# Substitutions in a nanobody against a putative addiction module antidote protein

The target was a bacterial putative addiction module antidote protein.

Target sequence: MATVNYQEGLLKRLEEPGYASEYLNEALKEDSQEIFMLALRDVAKAKGITIAAREANLNRETLYRMLSEKGNPNLSSLKKLLDTLGLTLSIGKKESAA

Starting nanobody, numbered sequentially along the chain: EVQLLESGGGEVQPGGSLRLSCAASGFTFSDYAMSWYRQAPGKQREWVSVITTGGNTYYAESVKGRFTISRDNAKNTLYLQMSSLRAEDTAVYYCAKEELGESGYEVYWGQGTLVTVKP

In silico complex, binder last:
């Protein structure tokens, strides 16, 4: 199977906060910070990097570095960014404890 | 060896309906979002619709209200119900498996099925 560039379609659907939330949560299932950071960058691109940076009170270059696959934002920065994207963090109970 | 086999394409009059099917194998179907793309002659392939693992559905604006995506996880089958078809819907439609990998977001698809809406 071959992959092709699908960025335009992906970015358009990521404008919907419901889809963006599911996209990020699916990335979290991979248990990889690198994959999650790539997903978060895609969601930020969909909103517009300049708009996201301004609303999170960050310059554009700082936001770009924070969203690299090697980025490691602190919790405060992550919460601010998610808030500007129409999203929130929540803690779920781990269901496999039975 | 992801395999996606689309069927159900054909010719239809404007305002008509078609139902596309996609038989999937080679992966755990229920673990992945599944989508439809299409490619009209001379145009780039474009996203049409997606259904997530949780069953939520999303649509390109051009098809919203006219197309319905669904899945049957017991049968490893993805569907697209198309109604109120228009000439601009003429395209090869592709079933797609989507995942986010180390190299970014990846889409795997089959060979496609042709839908022709005759004026």
């Amino acid at each position: 199977m071959a992959t092709v560039n699908y960025q335009e379609g992906l970015l358009k659907r990521l404008e919907e906060p419901g889809y963006a939330s599911e996209y990020l949560n699916e990335a979290l299932k991979e248990d990889s910070q690198e994959i999650f950071m790539l997903a978060l960058r895609d969601v930020a691109k969909a909103k517009g990097i300049t708009i996201a940076a301004r609303e999170a009170n960050l310059n554009r270059e700082t936001l770009y570095r924070m969203l690299s696959e090697k980025g490691n934002p602190n919790l405060s920065s992550l919460k601010k960014l998610l808030d500007t994207l129409g999203l929130t963090l929540s803690i779920g109970k781990k269901e496999s404890a039975a | 060896e992801v395999q996606l086999l689309e069927s159900g394409g054909g010719e239809v009059q404007p305002g008509g309906s078609l139902r596309l099917s996609c038989a999937a194998s080679g992966f755990t179907f229920s673990d992945y979002a599944m989508s439809w793309y299409r490619q009209a002659p001379g145009k780039q392939r474009e996203w049409v619709s997606v259904i997530t693992t949780g069953g939520n559905t999303y649509y390109a604006e051009s098809v919203k209200g006219r197309f319905t995506i669904s899945r049957d996880n017991a049968k490893n089958t993805l569907y697209l119900q198309m109604s109120s078809l228009r000439a601009e819907d003429t395209a090869v439609y592709y079933c797609a498996k989507e995942e986010l990998g180390e190299s970014g977001y990846e889409v795997y698809w089959g060979q496609g099925t042709l839908v022709t809406v005759k004026p």

All structures and binding outcomes described here were predicted computationally, not measured.

## Glu98Lys + Tyr108Arg

The first variant underperformed the starting design in silico. It reversed one charge in the binder's CDR3 loop and replaced an aromatic ring with another positive group. Neither design could be placed reliably on the target, and the starting design remained the template, the best design so far and the parent of the next variant.

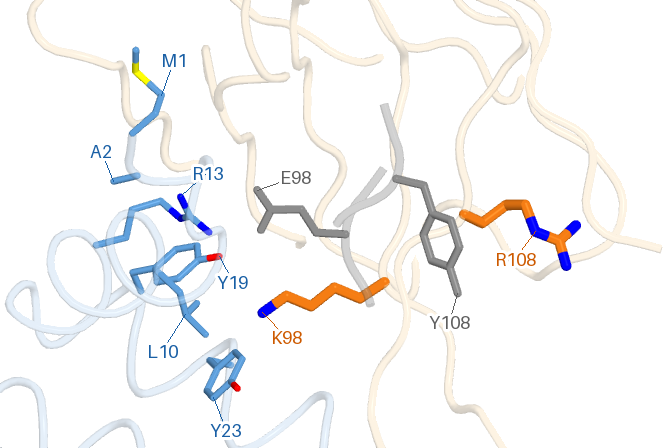
Glu98Lys + Tyr108Arg, with old side chains in gray, new ones in orange, and target residues, including Arg13, Tyr19 and Tyr23, in blue. Throughout, dashed lines are the polar contacts of just the one model drawn; a bond that most other predictions lack is treated as absent in the text.

## Gly104Lys + Tyr105Phe

This CDR3 pair also underperformed. A flexible glycine became a long cation and its neighbour lost a hydroxyl, but no dependable binding mode emerged to explain the result.

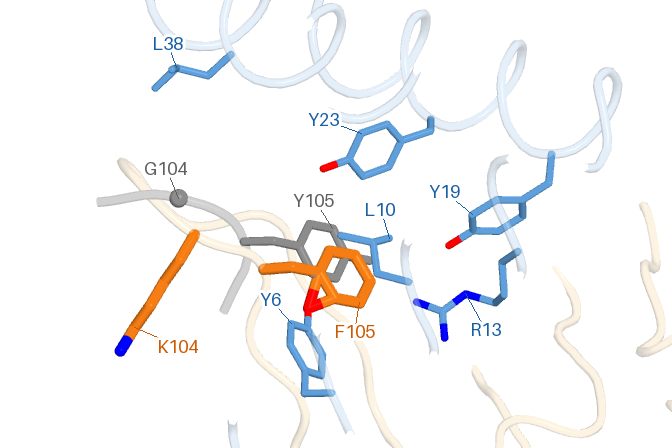
Gly104Lys + Tyr105Phe with target Tyr6, Leu10, Tyr23 and Leu38.

## Glu98Asp + Gly101Ile

The template outperformed this variant, which shortened one CDR3 acid and put a branched hydrophobe in place of glycine. The binder's placement stayed uncertain.

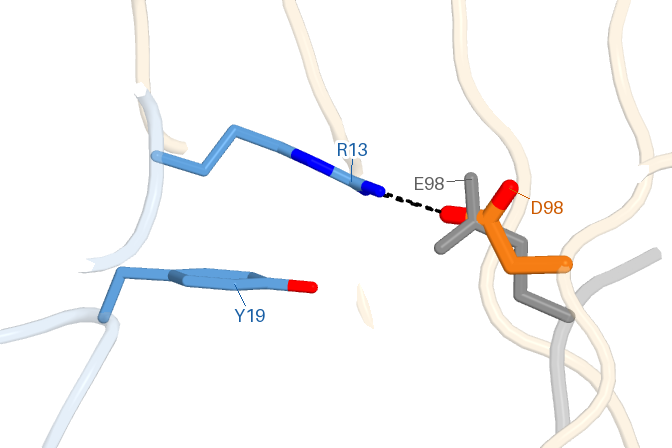
Glu98Asp with target Arg13 and Tyr19.

## Leu100Gly + Tyr108Leu

Removing the side chain at binder position 100 and making position 108 aliphatic gave a variant that underperformed, again without interpretable contacts.

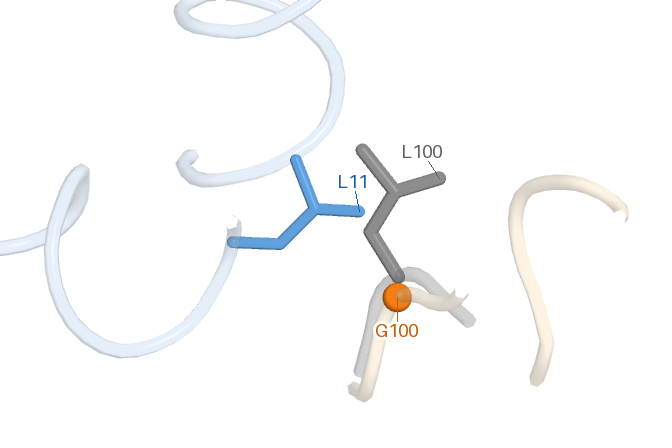
Leu100Gly with target Leu11, the old binder superimposed on the new pose.

## Leu100Tyr + Val107Thr

These substitutions underperformed in silico. A large aromatic ring and a small polar side chain in CDR3 left the complex poorly defined.

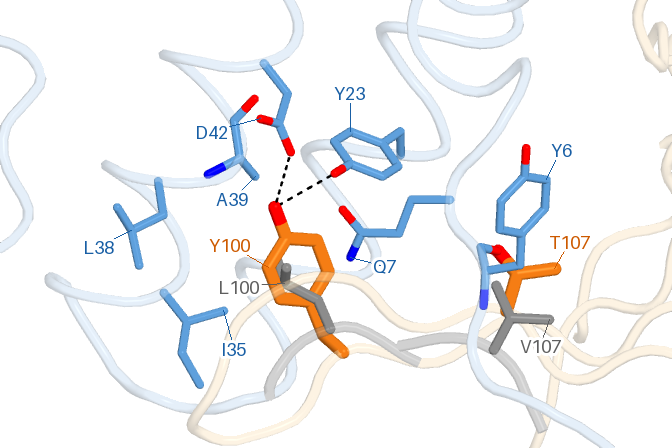
Leu100Tyr + Val107Thr with target Tyr6, Tyr23, Ile35 and Leu38.

## Glu106Ile + Val107Pro

This variant was likewise outperformed by the template. It removed a charge and constrained the CDR3 backbone, without settling the binder's orientation.

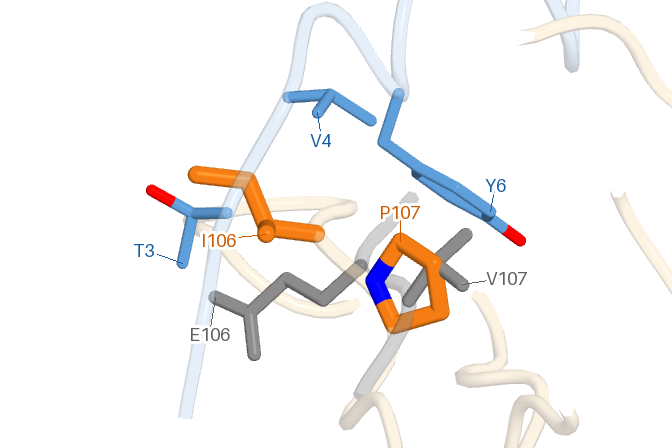
Glu106Ile + Val107Pro with target Thr3, Val4 and Tyr6, the old binder superimposed on the new pose.

## Leu100His + Tyr108Thr

Leu100His + Tyr108Thr outperformed the starting design by a wide margin in silico and became the template. A credible complex now appeared, in which binder His100 lay against target Tyr23, Glu26, Ala27 and Ile35 and hydrogen-bonded to the Tyr23 backbone. Imidazole offers both a flat surface and polar nitrogens, which plausibly suited this partly polar helical site better than leucine. Binder Thr108 made no persistent contact, although removing the tyrosine may also have helped.

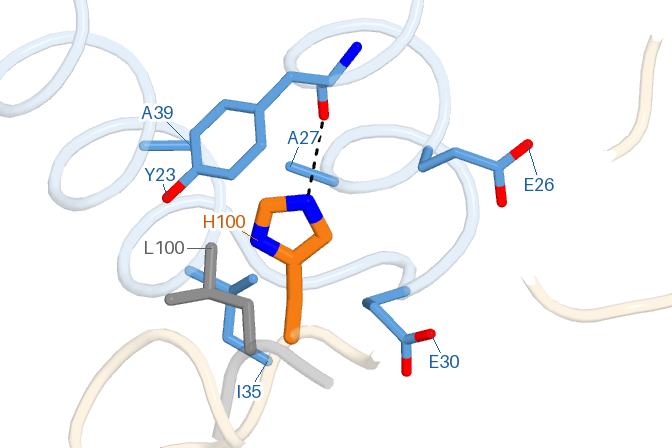
Leu100His with target Tyr23, Glu26, Ala27 and Ile35.

## Asn56Leu + Tyr58Met

This CDR2 variant roughly matched the template and was not retained. Binder Asn56 and Tyr58 had both hydrogen-bonded to target Glu22, and Tyr58 also to the backbone of target Tyr19. Their replacements offered only packing, Leu56 against target Gly18 and Tyr19, and Met58 against target Arg13, Glu16 and Tyr19. New backbone hydrogen bonds, from binder Gly54 to target Glu22 and binder Val107 to target Val4, may have compensated.

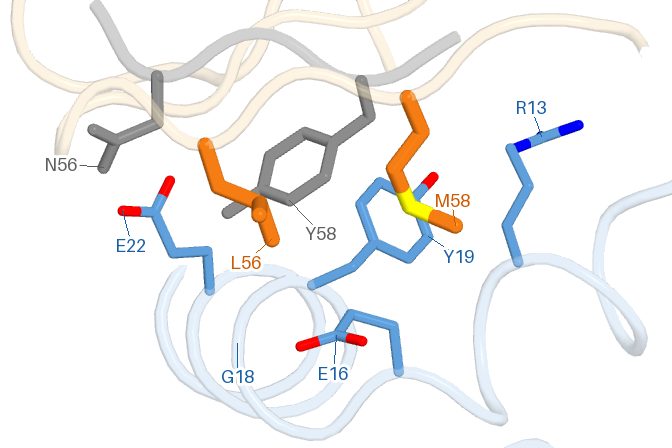
Asn56Leu + Tyr58Met with target Glu16, Gly18, Tyr19 and Glu22.

## Glu98Ile + Glu102Val

Making these two CDR3 acids hydrophobic produced a variant that underperformed severely and no longer docked convincingly. Binder Glu98 had formed a salt bridge with target Arg13, whereas Glu102 had only grazed target Ile35 and Leu38. The lost charge pair was the likelier cause, though it was not tested alone.

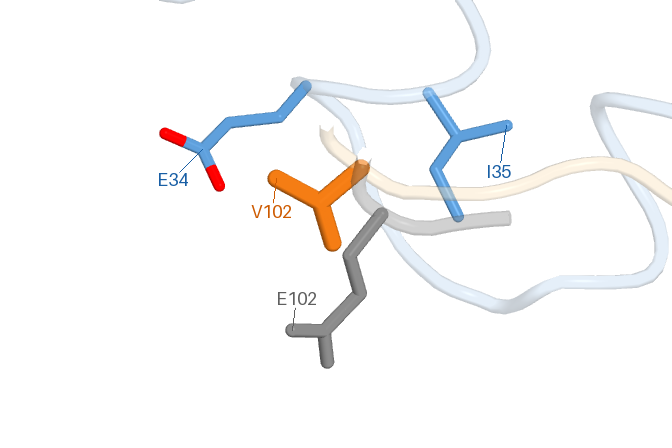
Glu102Val with target Glu34 and Ile35.

## His100Gln + Gly104Val

The template outperformed this pair. Binder Gln100 stayed against target Tyr23, Glu26 and Ala27 but lacked histidine's hydrogen bond and its contact with Ile35. Binder Val104 met target Tyr6 and Gln7, where glycine had only skimmed Leu38. The binder shifted, and despite new framework contacts its Tyr105 left target Leu10 and Tyr23. Either substitution could have displaced the loop.

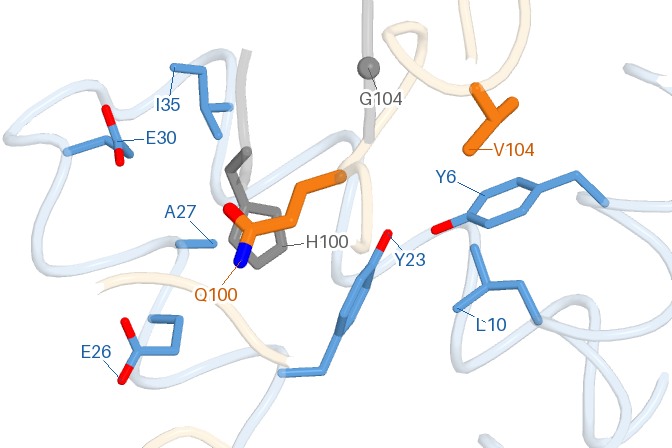
His100Gln + Gly104Val with target Tyr6, Tyr23, Glu26 and Ala27.

## Thr53Asn + Glu98Ile

This variant underperformed by a large margin, and its binding mode became indeterminate. It replaced both CDR2 Thr53, which had hydrogen-bonded to target Glu26, and the acidic partner of target Arg13. A second collapse involving Glu98Ile strengthened the inference that the salt bridge mattered.

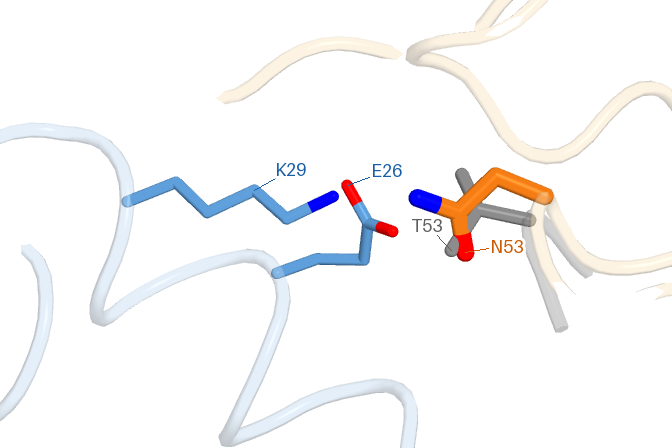
Thr53Asn with target Glu26 and Lys29.

## Tyr105Phe + Glu106Gln

Together these substitutions outperformed the template in silico and were carried forward. Binder Phe105 kept tyrosine's contacts with target Leu10 and Tyr23, and added packing and a backbone hydrogen bond with Tyr6. Binder Gln106 rested on target Thr3 and Val4, where glutamate had made no lasting contact.

The adjoining binder residues also engaged: Val107 paired with the backbone of target Val4, Thr108 hydrogen-bonded to target Thr3, and Trp109 met target Val4. Shedding a hydroxyl and a charge may have let this stretch lie along the target's N-terminal segment. Tyr105Phe had earlier underperformed alongside Gly104Lys, so any benefit probably depended on context.

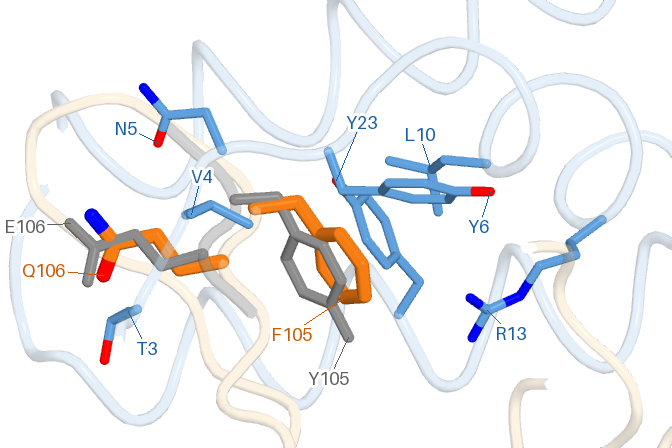
Tyr105Phe + Glu106Gln with target Thr3, Val4, Tyr6, Leu10 and Tyr23.

## Gly101Tyr + Phe105His

This combination underperformed the new template. Binder Tyr101, like the glycine before it, made only glancing contact. Binder His105 still met target Leu10 and Tyr23 and bonded to the Tyr6 backbone, but no longer packed against Tyr6. A polar ring may have suited this hydrophobic patch less well, outweighing contacts gained elsewhere.

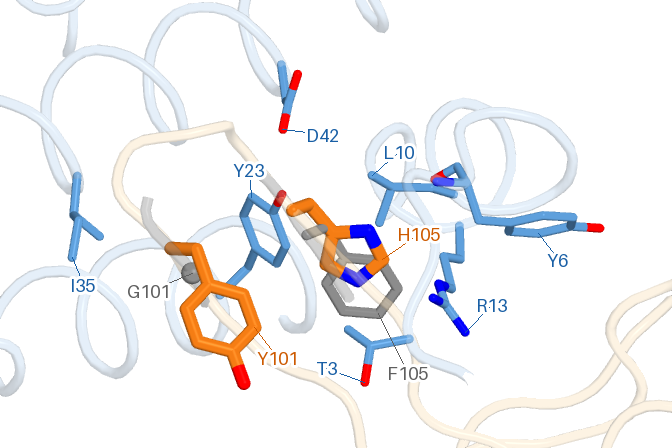
Gly101Tyr + Phe105His with target Tyr6, Leu10, Tyr23 and Ile35.

## Gly54Arg + Tyr58Trp

This CDR2 variant outperformed the template and replaced it. Binder Arg54 lay against target Glu22, which glycine had scarcely reached, although no salt bridge was modelled. Binder Trp58 covered target Glu16, Gly18 and Tyr19 without tyrosine's hydrogen bonds. In the framework, Gln44 and the Arg45 backbone gained hydrogen bonds to target Tyr6, and the Trp47 backbone to target Glu8, while binder Phe105 and Val107 released Tyr6. The broader ring, the positive charge near an acid, or this rearrangement could each have contributed.

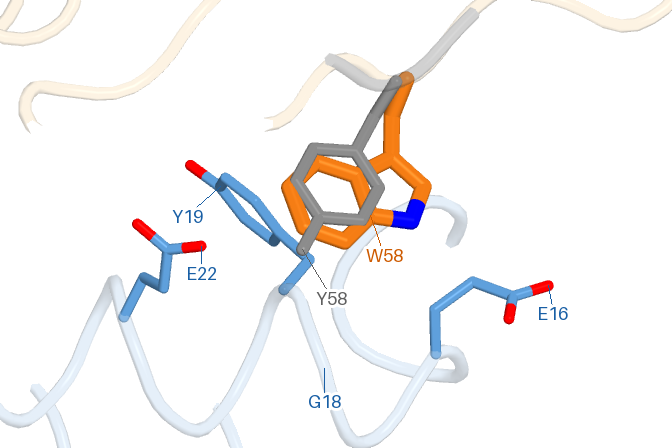
Tyr58Trp with target Glu16, Gly18, Tyr19 and Glu22.

## Ser103Tyr + Gly104Ala

With these CDR3 residues enlarged, the design underperformed in silico. Both had only brushed target Asn5 and Leu38. Binder Tyr103 remained peripheral, Ala104 settled against target Asn5, and Phe105 regained its backbone bond to target Tyr6, so the contacts did not explain the decline.

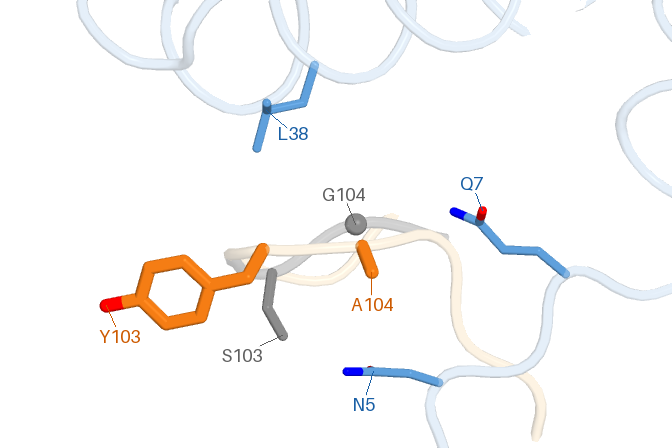
Ser103Tyr + Gly104Ala with target Asn5, Gln7 and Leu38.

## Ser103Ile + Phe105Met

The template also outperformed this variant. Both new residues hydrogen-bonded through their backbones to target Asn5, and Met105 preserved the contacts with target Leu10 and Tyr23. However, framework Tyr37 and Gln44 lost their hydrogen bonds to target Arg13 and Tyr6, respectively. Those losses, or the exchange of a rigid ring for a flexible chain, may have been responsible.

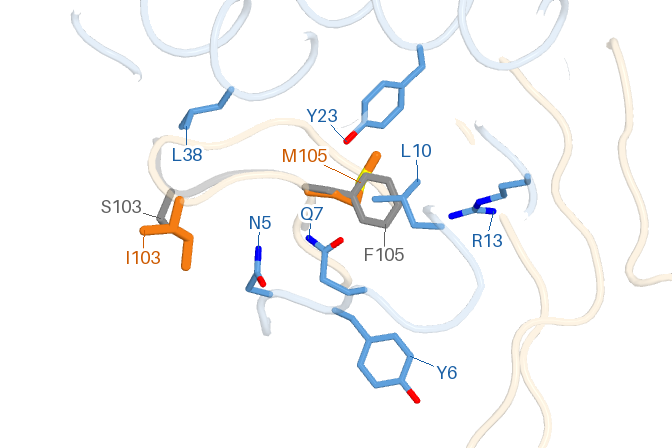
Ser103Ile + Phe105Met with target Asn5, Leu10 and Tyr23.

## Trp58Tyr + Val107Ile

Restoring tyrosine at binder position 58 while enlarging position 107 gave a variant that underperformed. Tyr58 covered the same surface as tryptophan and recovered its bond to target Glu22, and Ile107 kept the backbone pairing with target Val4. Yet the framework hydrogen bonds to target Tyr6 and Glu8 disappeared. Trp58 may have favored the geometry that allowed them, though Ile107 could also have disturbed it.

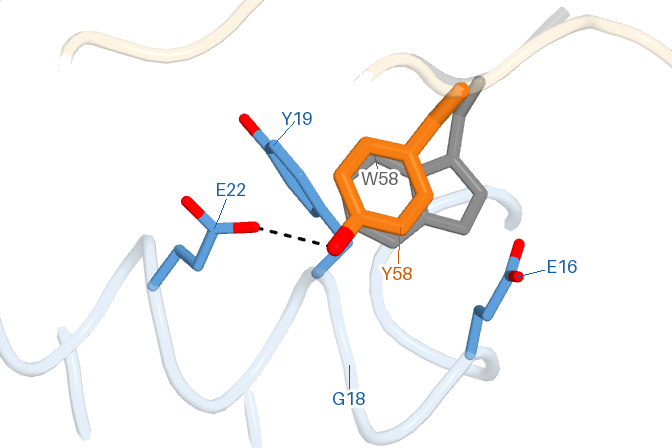
Trp58Tyr with target Glu16, Gly18, Tyr19 and Glu22.

## Val50Asp + His100Met

This pair greatly underperformed in silico, leaving no trustworthy complex. CDR2 Val50 had rested against target Tyr19, where burying a carboxylate would probably be costly. The Met100 side chain, meanwhile, could not reproduce histidine's hydrogen bond to the backbone of target Tyr23. Either change might have sufficed.

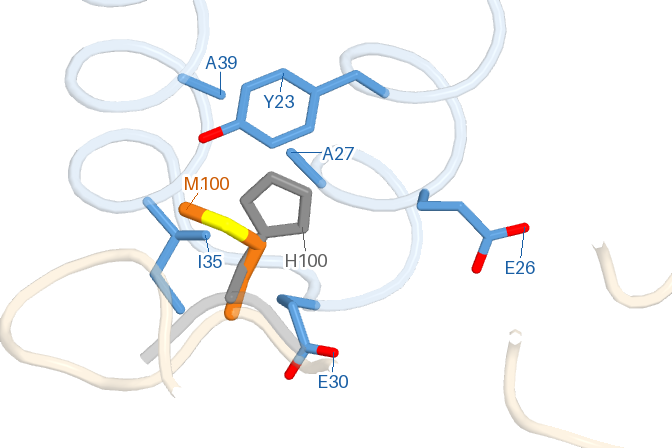
His100Met with target Tyr23, Glu26, Ala27 and Ile35.

## Ser103Ala + Phe105Tyr

This variant underperformed the template. Binder Ala103 stayed as marginal as serine, while Tyr105 kept the contacts with target Leu10 and Tyr23 and added backbone pairing with Tyr6. Framework Gln44 lost its bond to target Tyr6. That loss, or a hydroxyl near a hydrophobic patch, may have accounted for the result.

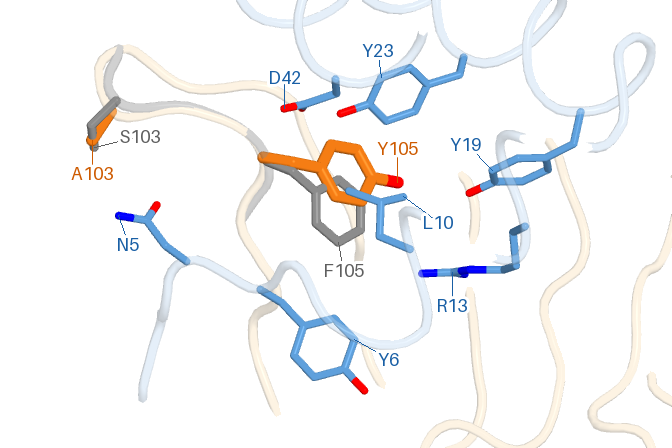
Ser103Ala + Phe105Tyr with target Asn5, Tyr6, Leu10 and Tyr23.

## The final design and the target's preferences

The best design carried Gly54Arg + Tyr58Trp + Leu100His + Tyr105Phe + Glu106Gln + Tyr108Thr. It far outperformed the starting nanobody in silico, although its interface was predicted with only moderate confidence.

Final sequence: EVQLLESGGGEVQPGGSLRLSCAASGFTFSDYAMSWYRQAPGKQREWVSVITTRGNTWYAESVKGRFTISRDNAKNTLYLQMSSLRAEDTAVYYCAKEEHGESGFQVTWGQGTLVTVKP

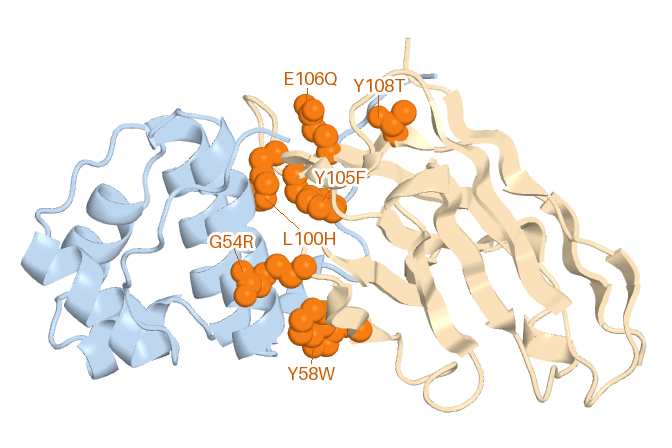
The final complex, with the target in pale blue, the binder in pale orange, and side chains differing from the start as orange spheres.

Because substitutions came in pairs, preferences at single positions remained inferences. Against the target's helices, the predictions favored a binder with histidine at 100 to pack and hydrogen-bond at target Tyr23, glutamate at 98 opposite target Arg13, and a nonpolar aromatic ring at 105 over target Leu10 and Tyr23. In CDR2 they favored a small hydrophobe at 50 and tryptophan at 58 around target Tyr19, with polar Thr52, Thr53, Arg54 and Asn56 facing target Glu22 and Glu26, although the hydrogen bond from Asn56 appeared replaceable.

Along the target's N-terminal segment, the preferred binder offered neutral Gln106, backbone pairing from Val107 and a small hydroxyl side chain at 108, supported by framework Tyr37, Gln44, Arg45, Trp47 and Trp109. The predictions disfavored variants with a hydrophobe at 98, a charge at 50, replacements for His100 or Phe105, or added bulk at 101, 103 or 104.